# Designing a minibinder for a β-sheet with mixed surface chemistry

The site on this target, a histidine kinase domain-containing protein from Eubacteriales, is a stretch of β-sheet where aromatic and aliphatic side chains lie among acids and arginines. A binder has to cover the oily parts without stripping water from charges that it cannot pair. The starting design is a 74-residue minibinder that meets the sheet with two helices and the loop between them.

Every structure and binding effect here is inferred by computation, and none has been measured.

Target sequence: MILALSEMFRFNLSGKTKETSLSEEIQNIRNYLLLQKKRFQDKLDFFIDIPDELLETRVLKFTLQPLVENSIHHGVGNIEGNGRVYIIGEDYDEEVRLYVIDNGNGIDEELIKRILNGEERGSQTRGHGKGVFNVNERIKLHFGEEYGLTYENIKTGGTRVTVRIPKKGEGCNAERIDR

Starting binder: MPRPVSPARAAEEVAQAEELYRLLEDLPGVTPEQARARVQRYLDAVDRNAGLPSPEAVEERRRRGREFARRQLR

Computed backbone of the complex, before any changes:
Amino acid sequence: MILALSEMFRFNLSGKTKETSLSEEIQNIRNYLLLQKKRFQDKLDFFIDIPDELLETRVLKFTLQPLVENSIHHGVGNIEGNGRVYIIGEDYDEEVRLYVIDNGNGIDEELIKRILNGEERGSQTRGHGKGVFNVNERIKLHFGEEYGLTYENIKTGGTRVTVRIPKKGEGCNAERIDR
Amino acid sequence: MPRPVSPARAAEEVAQAEELYRLLEDLPGVTPEQARARVQRYLDAVDRNAGLPSPEAVEERRRRGREFARRQLR
């Protein structure tokens, strides 16, 4: 037990592959949310709706976890009633979109745009923005500049983060060549 | 032994289902039929956690959902 966290930390730092399946990322997220639900009991609910056909999608490790952590801070903070977090996957043919949605207090959209654009000199919210910036940059470096994160406030309250990544298919090129 | 669903918990589940439906409708390319199908998956998952649903529990959830729809139309 004591070394379980140490092994997870070493695994995450020393892994040769930066990719994992969406299924594995979701399992880690579910475990995290279950621990947070125990901590907050009646103040946190969550729901994960990922179509089975998307579970084998290749994603970067820790794509969703920093986003979910941020939603917990906004969803469970000083809102009236229970915080809620929804994790939704959707297939858009050429790409997969993953949505992390909360019913919290929302986010400063102009600040998040500056953070995602790399304008760190103008920001005093370094801890919150560094995780988001790093996820966005890793996606763009790994999958391409057309992919990454988009943040939106929901008109009725809360925040939606959209993760855009390729659906894949290039991983099957070797089999097609053999035809 | 499965626990029965309290009226307060049932009402909260309906509210969460309604919220999920609205969030899904806001996603690009999601049709109302697709949104309803995914909400039904949510409801099925809730029922699985509560054990086998009694006919009364299913009917109560349907009744609360119809009352919500009626209020939205008025």

Each mutant is built on and compared with the template, meaning the best design so far. All mutations are in the binder.

## The aromatic middle of the sheet

The Gln16→Met, Tyr42→Met mutant outperforms the starting template in predicted binding. On helix 1, Gln16 hydrogen-bonds to target Asp45 and lies against target Arg84, whereas Met16 gives up the hydrogen bond and rests on both. On helix 2, Met42 takes over the tyrosine's contact with target Phe47.

Flexible, nonpolar methionine may settle onto these surfaces more easily, though either mutation could be responsible. Both go into the template.

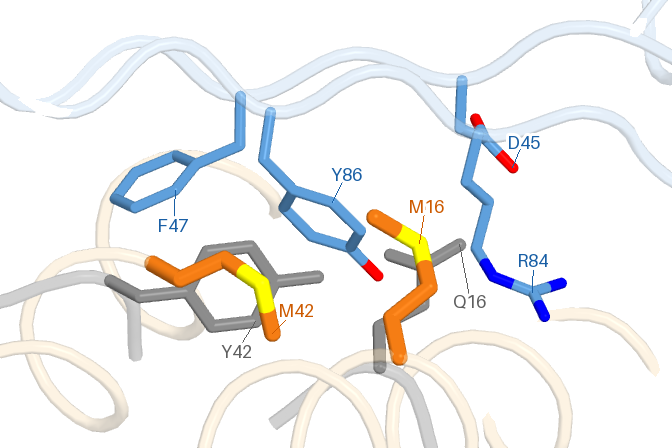
Gln16→Met and Tyr42→Met, with old side chains in gray, new ones in orange, and target Asp45, Phe47, Arg84 and Tyr86 in blue. The close-ups each come from a single predicted structure, whose polar contacts are dashed; the discussion ignores those that don't recur across predictions.

Try Leu23→Phe with Val30→Asn, and modelled binding drops. Phe23 reaches the same target residues as the leucine (Tyr86, Ile101 and Ile154), and loop position 30 only grazes target Glu90 with either side chain. However, the binder shifts, and its Glu19 stops packing against target Arg84. My reading is that the rigid ring is too bulky for this patch, although Asn30 may contribute. The template stays.

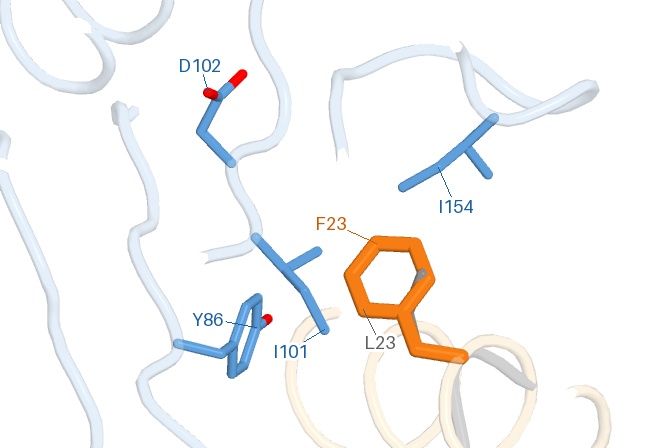
Leu23→Phe beside target Tyr86, Ile101 and Ile154.

## The acidic patch and its nonpolar neighbours

With Arg38→Ala and Met42→Tyr on the binder, predicted binding is far down against the template. Arg38, on helix 2, forms salt bridges with target Asp49 and Glu90 and donates a hydrogen bond to the backbone of target Gly89. Met42 touches target Phe47.

The mutant cannot be placed reliably, so its contacts are unknown. Because the starting design docks with Tyr42, suspicion falls mainly on Ala38, whose methyl group offers neither charge nor hydrogen bonds.

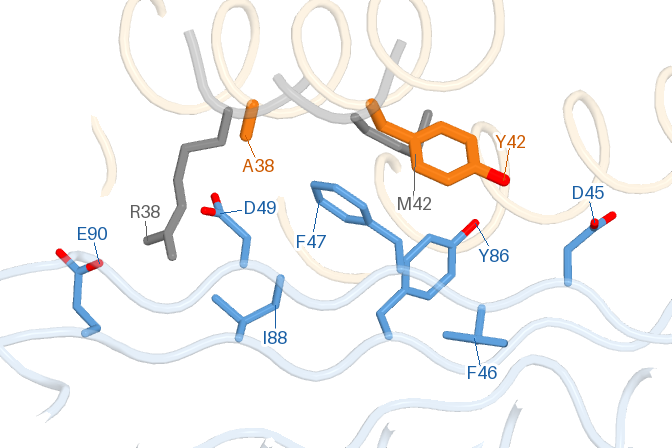
Arg38→Ala and Met42→Tyr laid onto the template's pose, with target Phe47, Asp49 and Glu90.

Against the target, the Leu20→Gln, Leu23→Lys, Arg38→Gln mutant is predicted to perform far worse than the template. In the template, Leu20 covers target Phe47 and Tyr86, next to the patch under Leu23. No dependable complex emerges for the mutant.

Burying an amide and a charge where the leucines sit should be costly, and neutral Gln38 cannot form salt bridges with the target's acids. Any of the three could do the damage, and none is kept.

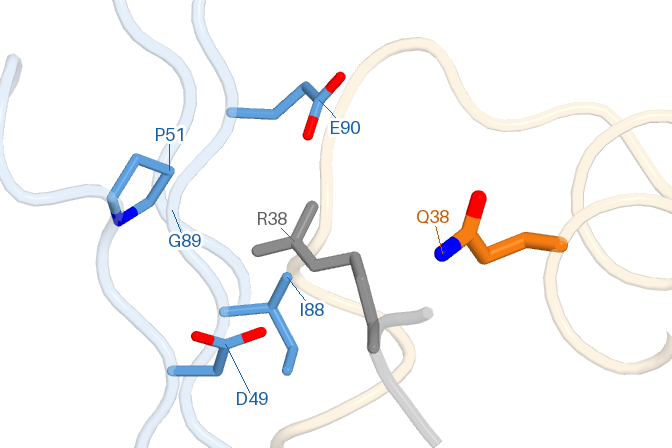
Arg38→Gln laid onto the template's pose, near target Asp49, Gly89 and Glu90.

## Along helix 1

The Glu12→Tyr, Glu25→Leu mutant beats the template in computed binding. Glu12 hydrogen-bonds to target Asn82 but holds its negative charge close to target Asp45. Tyr12 removes that clash of charges, hydrogen-bonds to target Asp45 and Arg84, and leans on Asn82.

Position 25 has no lasting contact as either residue. That makes the tyrosine the likelier cause, though an indirect effect of Leu25 is possible. Both are carried forward.

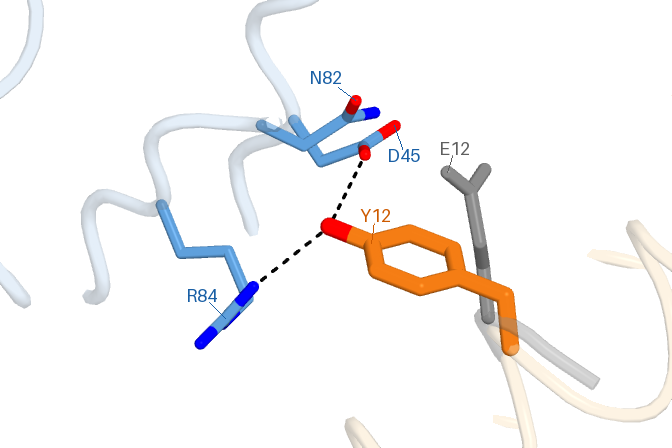
Glu12→Tyr among target Asp45, Asn82 and Arg84.

Try Met16→Trp, Leu20→Phe and Met42→Tyr together, and binding falls in the model. Trp16 keeps the contact with target Arg84 but loses the one with Asp45. Phe20 stays on target Tyr86, leaves Phe47, and meets Ile88 and Asp49 instead. Tyr42 touches target Phe47, as the methionine does.

Larger rings evidently do not guarantee a better fit. They may crowd one another, or Phe20 may shield the target's Asp49 from water. The template is unchanged.

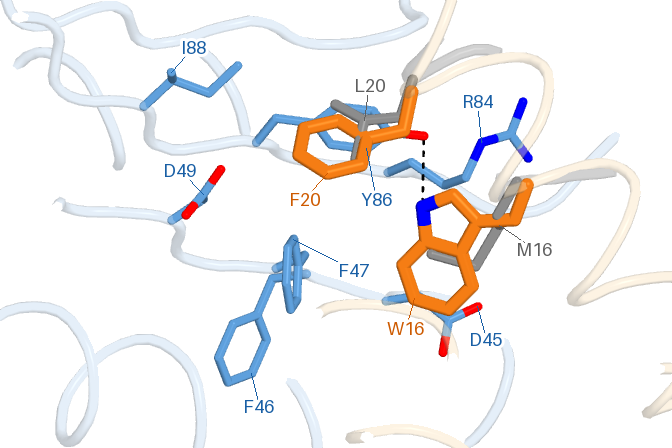
Leu20→Phe and Met16→Trp over target Asp45, Phe47, Asp49, Arg84, Tyr86 and Ile88.

Leu23→Glu and Arg41→Lys on the binder send predicted binding far below the template's. Leu23 normally nestles among target Tyr86, Ile101 and Ile154, while Arg41 pairs with target Asp49. The mutant has no trustworthy pose to inspect. Lysine at least preserves the charge at 41, so the more probable culprit is a carboxylate pushed onto a nonpolar patch at 23.

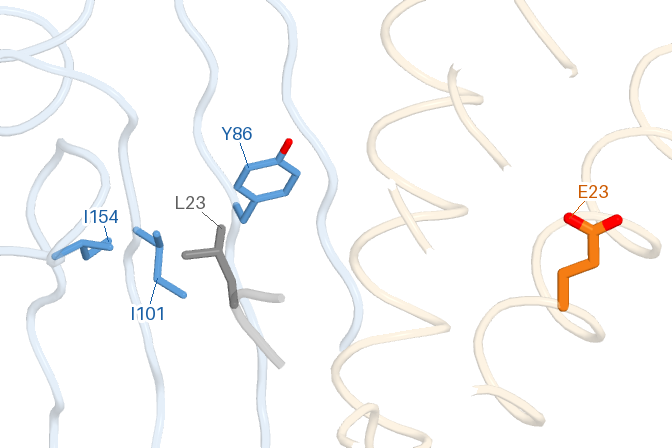
Leu23→Glu laid onto the template's pose, facing target Tyr86, Ile101 and Ile154.

## The loop and the ends of helix 1

The Tyr12→Phe, Leu27→Phe mutant is expected to fare far worse against the target than the template does. Phe12 lacks the hydroxyl that lets tyrosine hydrogen-bond to target Asp45 and Arg84. In the loop, Leu27 fits against target Tyr99 and Arg160, where a ring may be too large. Both ends of the interface could suffer at once, but the mutant's placement is too uncertain to confirm this.

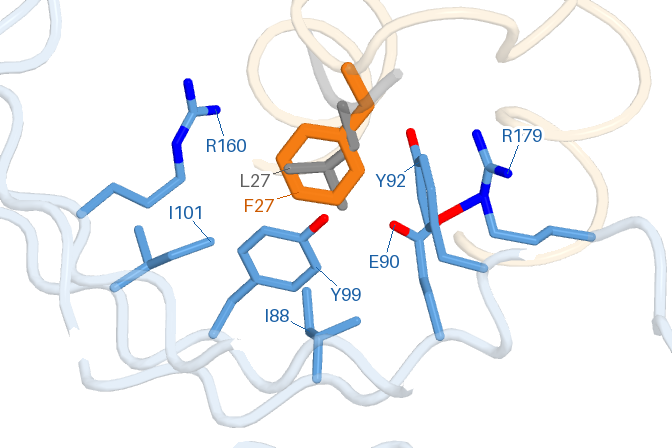
Leu27→Phe near target Tyr92, Tyr99 and Arg160.

The Arg9→Thr, Leu24→Arg, Leu27→Phe mutant underperforms the template by a wide margin in predicted binding. The template's Arg9 forms a salt bridge with target Asp45, while also lying near the like charge of target Lys37. Leu24 sits on target Ile88.

Again no convincing complex forms. Threonine cannot make the salt bridge, and Arg24 would bring a charge to an aliphatic surface. Phe27 is shared with the previous mutant, which makes it suspect without isolating it. Neither mutant replaces the template.

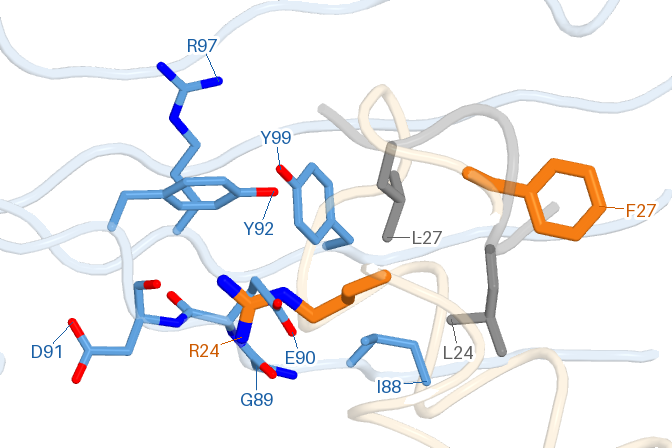
Leu27→Phe and Leu24→Arg laid onto the template's pose, with target Ile88, Glu90, Tyr92 and Tyr99.

## Around target Asp45 and Phe47

Try Met16→Gln with Met42→Phe, and modelled binding holds about steady. Position 16 keeps target Arg84 and trades Asp45 for Tyr86, while Phe42 stays on target Phe47.

So methionine does not appear essential at these positions. The earlier gain may owe something to removing the Tyr42 hydroxyl, or the two mutations here may simply offset each other. The template keeps both methionines.

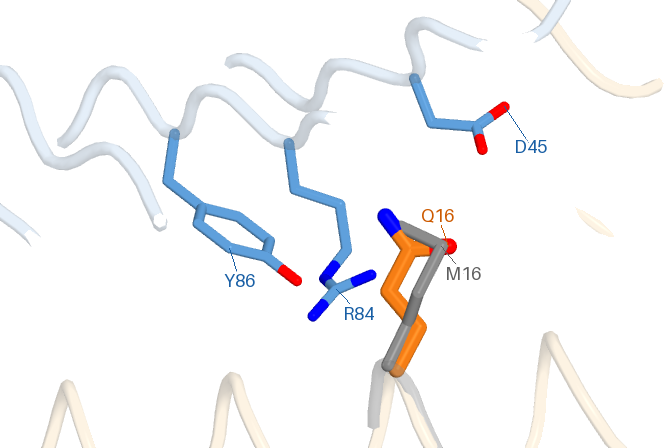
Met16→Gln beside target Asp45, Arg84 and Tyr86.

With Tyr12→Ser and Asp26→Asn on the binder, computed binding is down against the template. Ser12 only brushes target Asp45 and Asn82, and the tyrosine's hydrogen bonds are gone. Position 26 hardly reaches target Arg160 before or after. Farther off, binder Arg38 loses a hydrogen bond to the backbone of target Asp49.

A hydroxyl at 12 probably needs a long enough side chain to deliver it. Neither mutation is kept.

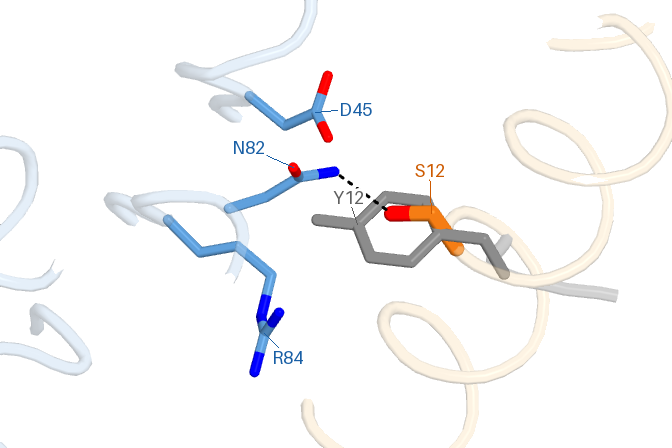
Tyr12→Ser with target Asp45, Asn82 and Arg84.

Against the target, the Val14→Glu, Val46→Leu, Asp47→Ala mutant is predicted to perform better than the template. None of the three original residues makes a persistent contact, and among the new ones only Leu46 skims target Asp45. Elsewhere, binder Met16 gains packing against target Tyr86, and binder Arg9 is no longer close to target Lys37.

The mutated residues' own contacts do not explain the gain. All three swaps generally favor helix formation, so they may steady the scaffold or adjust how it sits. All three join the template.

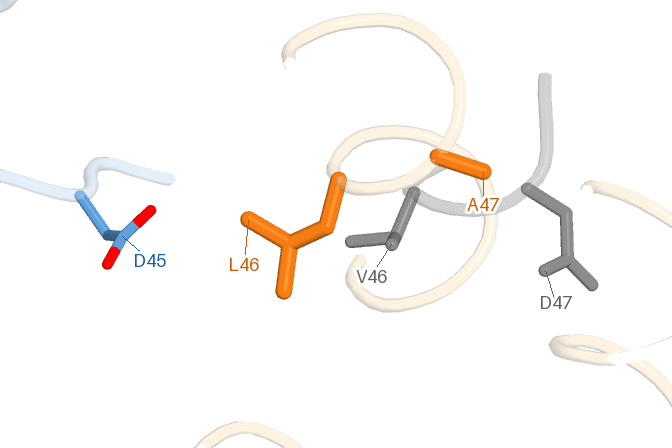
Binder mutations Val46→Leu and Asp47→Ala, shown with target Asp45.

The Met16→Glu, Leu23→Phe, Pro28→Ser mutant falls far short of the template in modelled binding. Met16 now touches target Asp45, Arg84 and Tyr86, and a glutamate there could be repelled by Asp45 despite the nearby arginine. Phe23 again puts a ring on the leucine's patch. Pro28 lies against target Tyr92 and makes a backbone hydrogen bond to it, an arrangement that serine may loosen. With no credible pose for the mutant, these explanations remain guesses.

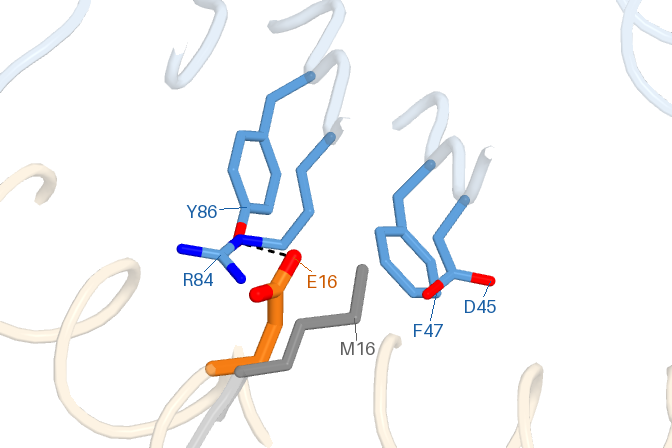
Met16→Glu near target Asp45, Phe47, Arg84 and Tyr86.

## The salt bridges at the rim

Try Arg9→Ser with Arg38→Val, and predicted binding drops steeply. Ser9 loses the salt bridge to target Asp45. Val38 merely touches target Asp49, where the arginine pairs with Asp49 and Glu90 and hydrogen-bonds to the backbones of Asp49 and Gly89.

The binder shifts, and its Met16 comes off target Asp45. A salt bridge appears between binder Asp26 and target Arg160, but apparently cannot make up for the missing arginines.

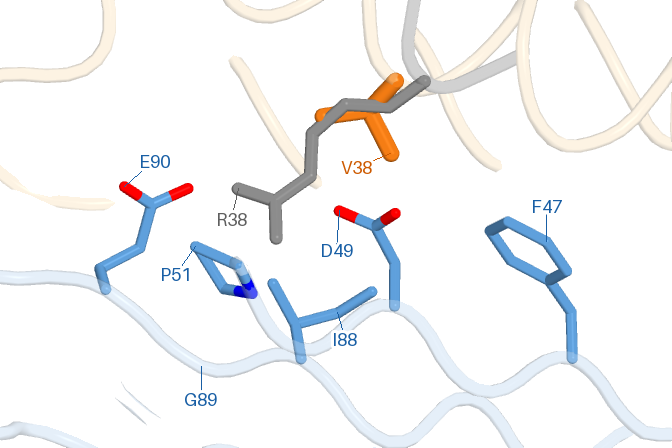
Arg38→Val beside target Asp49, Gly89 and Glu90.

Arg9→Phe and Glu19→Lys on the binder leave expected binding far below the template's. Glu19 lies across target Arg84 and Tyr86, with a salt bridge to the first and a hydrogen bond to the second. Lysine would face that arginine with another positive charge, and Phe9 cannot pair with target Asp45. Losing both ion pairs may be why this mutant finds no well-defined position.

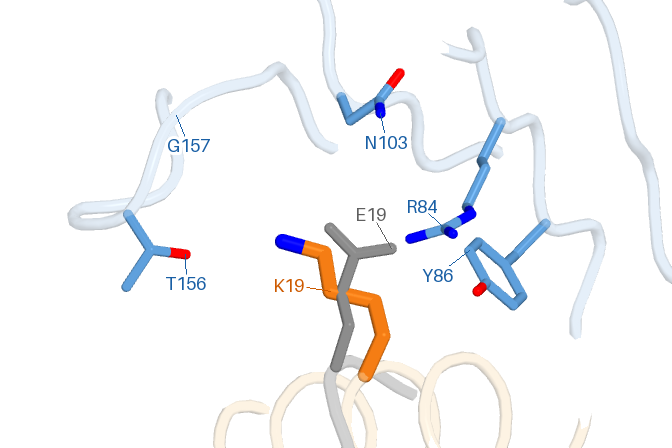
Glu19→Lys near target Arg84, Tyr86 and Asn103.

Against the target, the Arg9→Ile, Glu19→Asp mutant is computed to do far worse than the template. Ile9 makes no stable contact in place of the salt bridge to target Asp45. Asp19 retains the salt bridge to target Arg84 and its contacts with Tyr86, but no longer packs along the arginine.

The binder also moves: Met16 leaves target Arg84, Leu23 leaves target Ile154, and Arg38 loses its bond to the backbone of target Asp49. The shorter acid may pull the helix out of place, but Arg9 is also missing, as in the previous two mutants, and its share cannot be separated. The template stays.

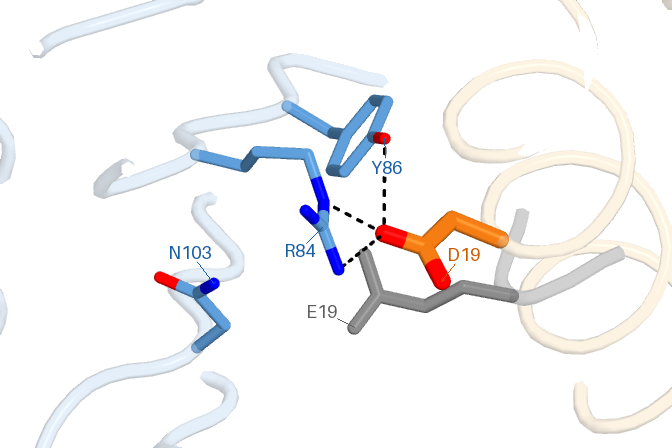
Glu19→Asp with target Arg84, Tyr86 and Asn103.

## The whole interface

The best design is the template completed by Val14→Glu, Val46→Leu and Asp47→Ala, which also carries Gln16→Met, Tyr42→Met, Glu12→Tyr and Glu25→Leu. Its predicted binding is far better than the starting design's, and its interface is modelled with confidence.

Final binder: MPRPVSPARAAYEEAMAEELYRLLLDLPGVTPEQARARVQRMLDALARNAGLPSPEAVEERRRRGREFARRQLR

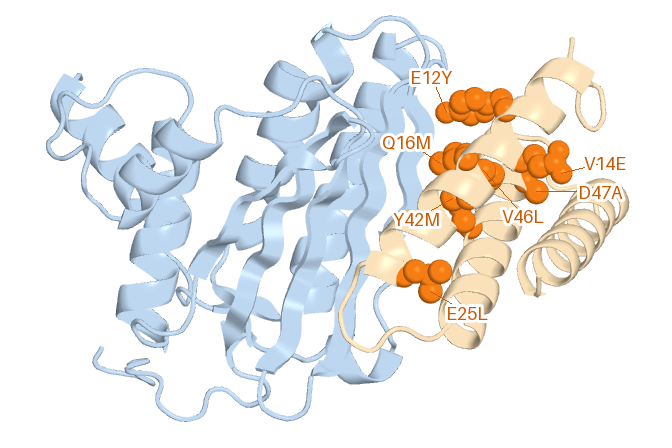
The final complex, with the target in pale blue, the binder in pale orange, and side chains that differ from the start as orange spheres.

Since every mutant changes several residues, preferences at single positions are inferences. For the nonpolar core, the predictions favor leucines at binder positions 20, 23, 24 and 27, covering the target from Phe47 and Tyr86 across to Tyr99, with Pro28 against target Tyr92. Positions 16 and 42 allow some choice: two methionines do about as well as glutamine with phenylalanine.

At the rim, they favor long side chains with matching chemistry. That means Arg38 for target Asp49 and Glu90, Arg41 for target Asp49, Arg9 for target Asp45, Glu19 for target Arg84, and Tyr12 to link target Asp45 and Arg84. Helix-friendly residues outside the contact surface may help too.

The predictions argue against charges or bulky rings in place of the core leucines, acids next to target Asp45, and any shortening or charge reversal of the side chains that reach the target's charged rim.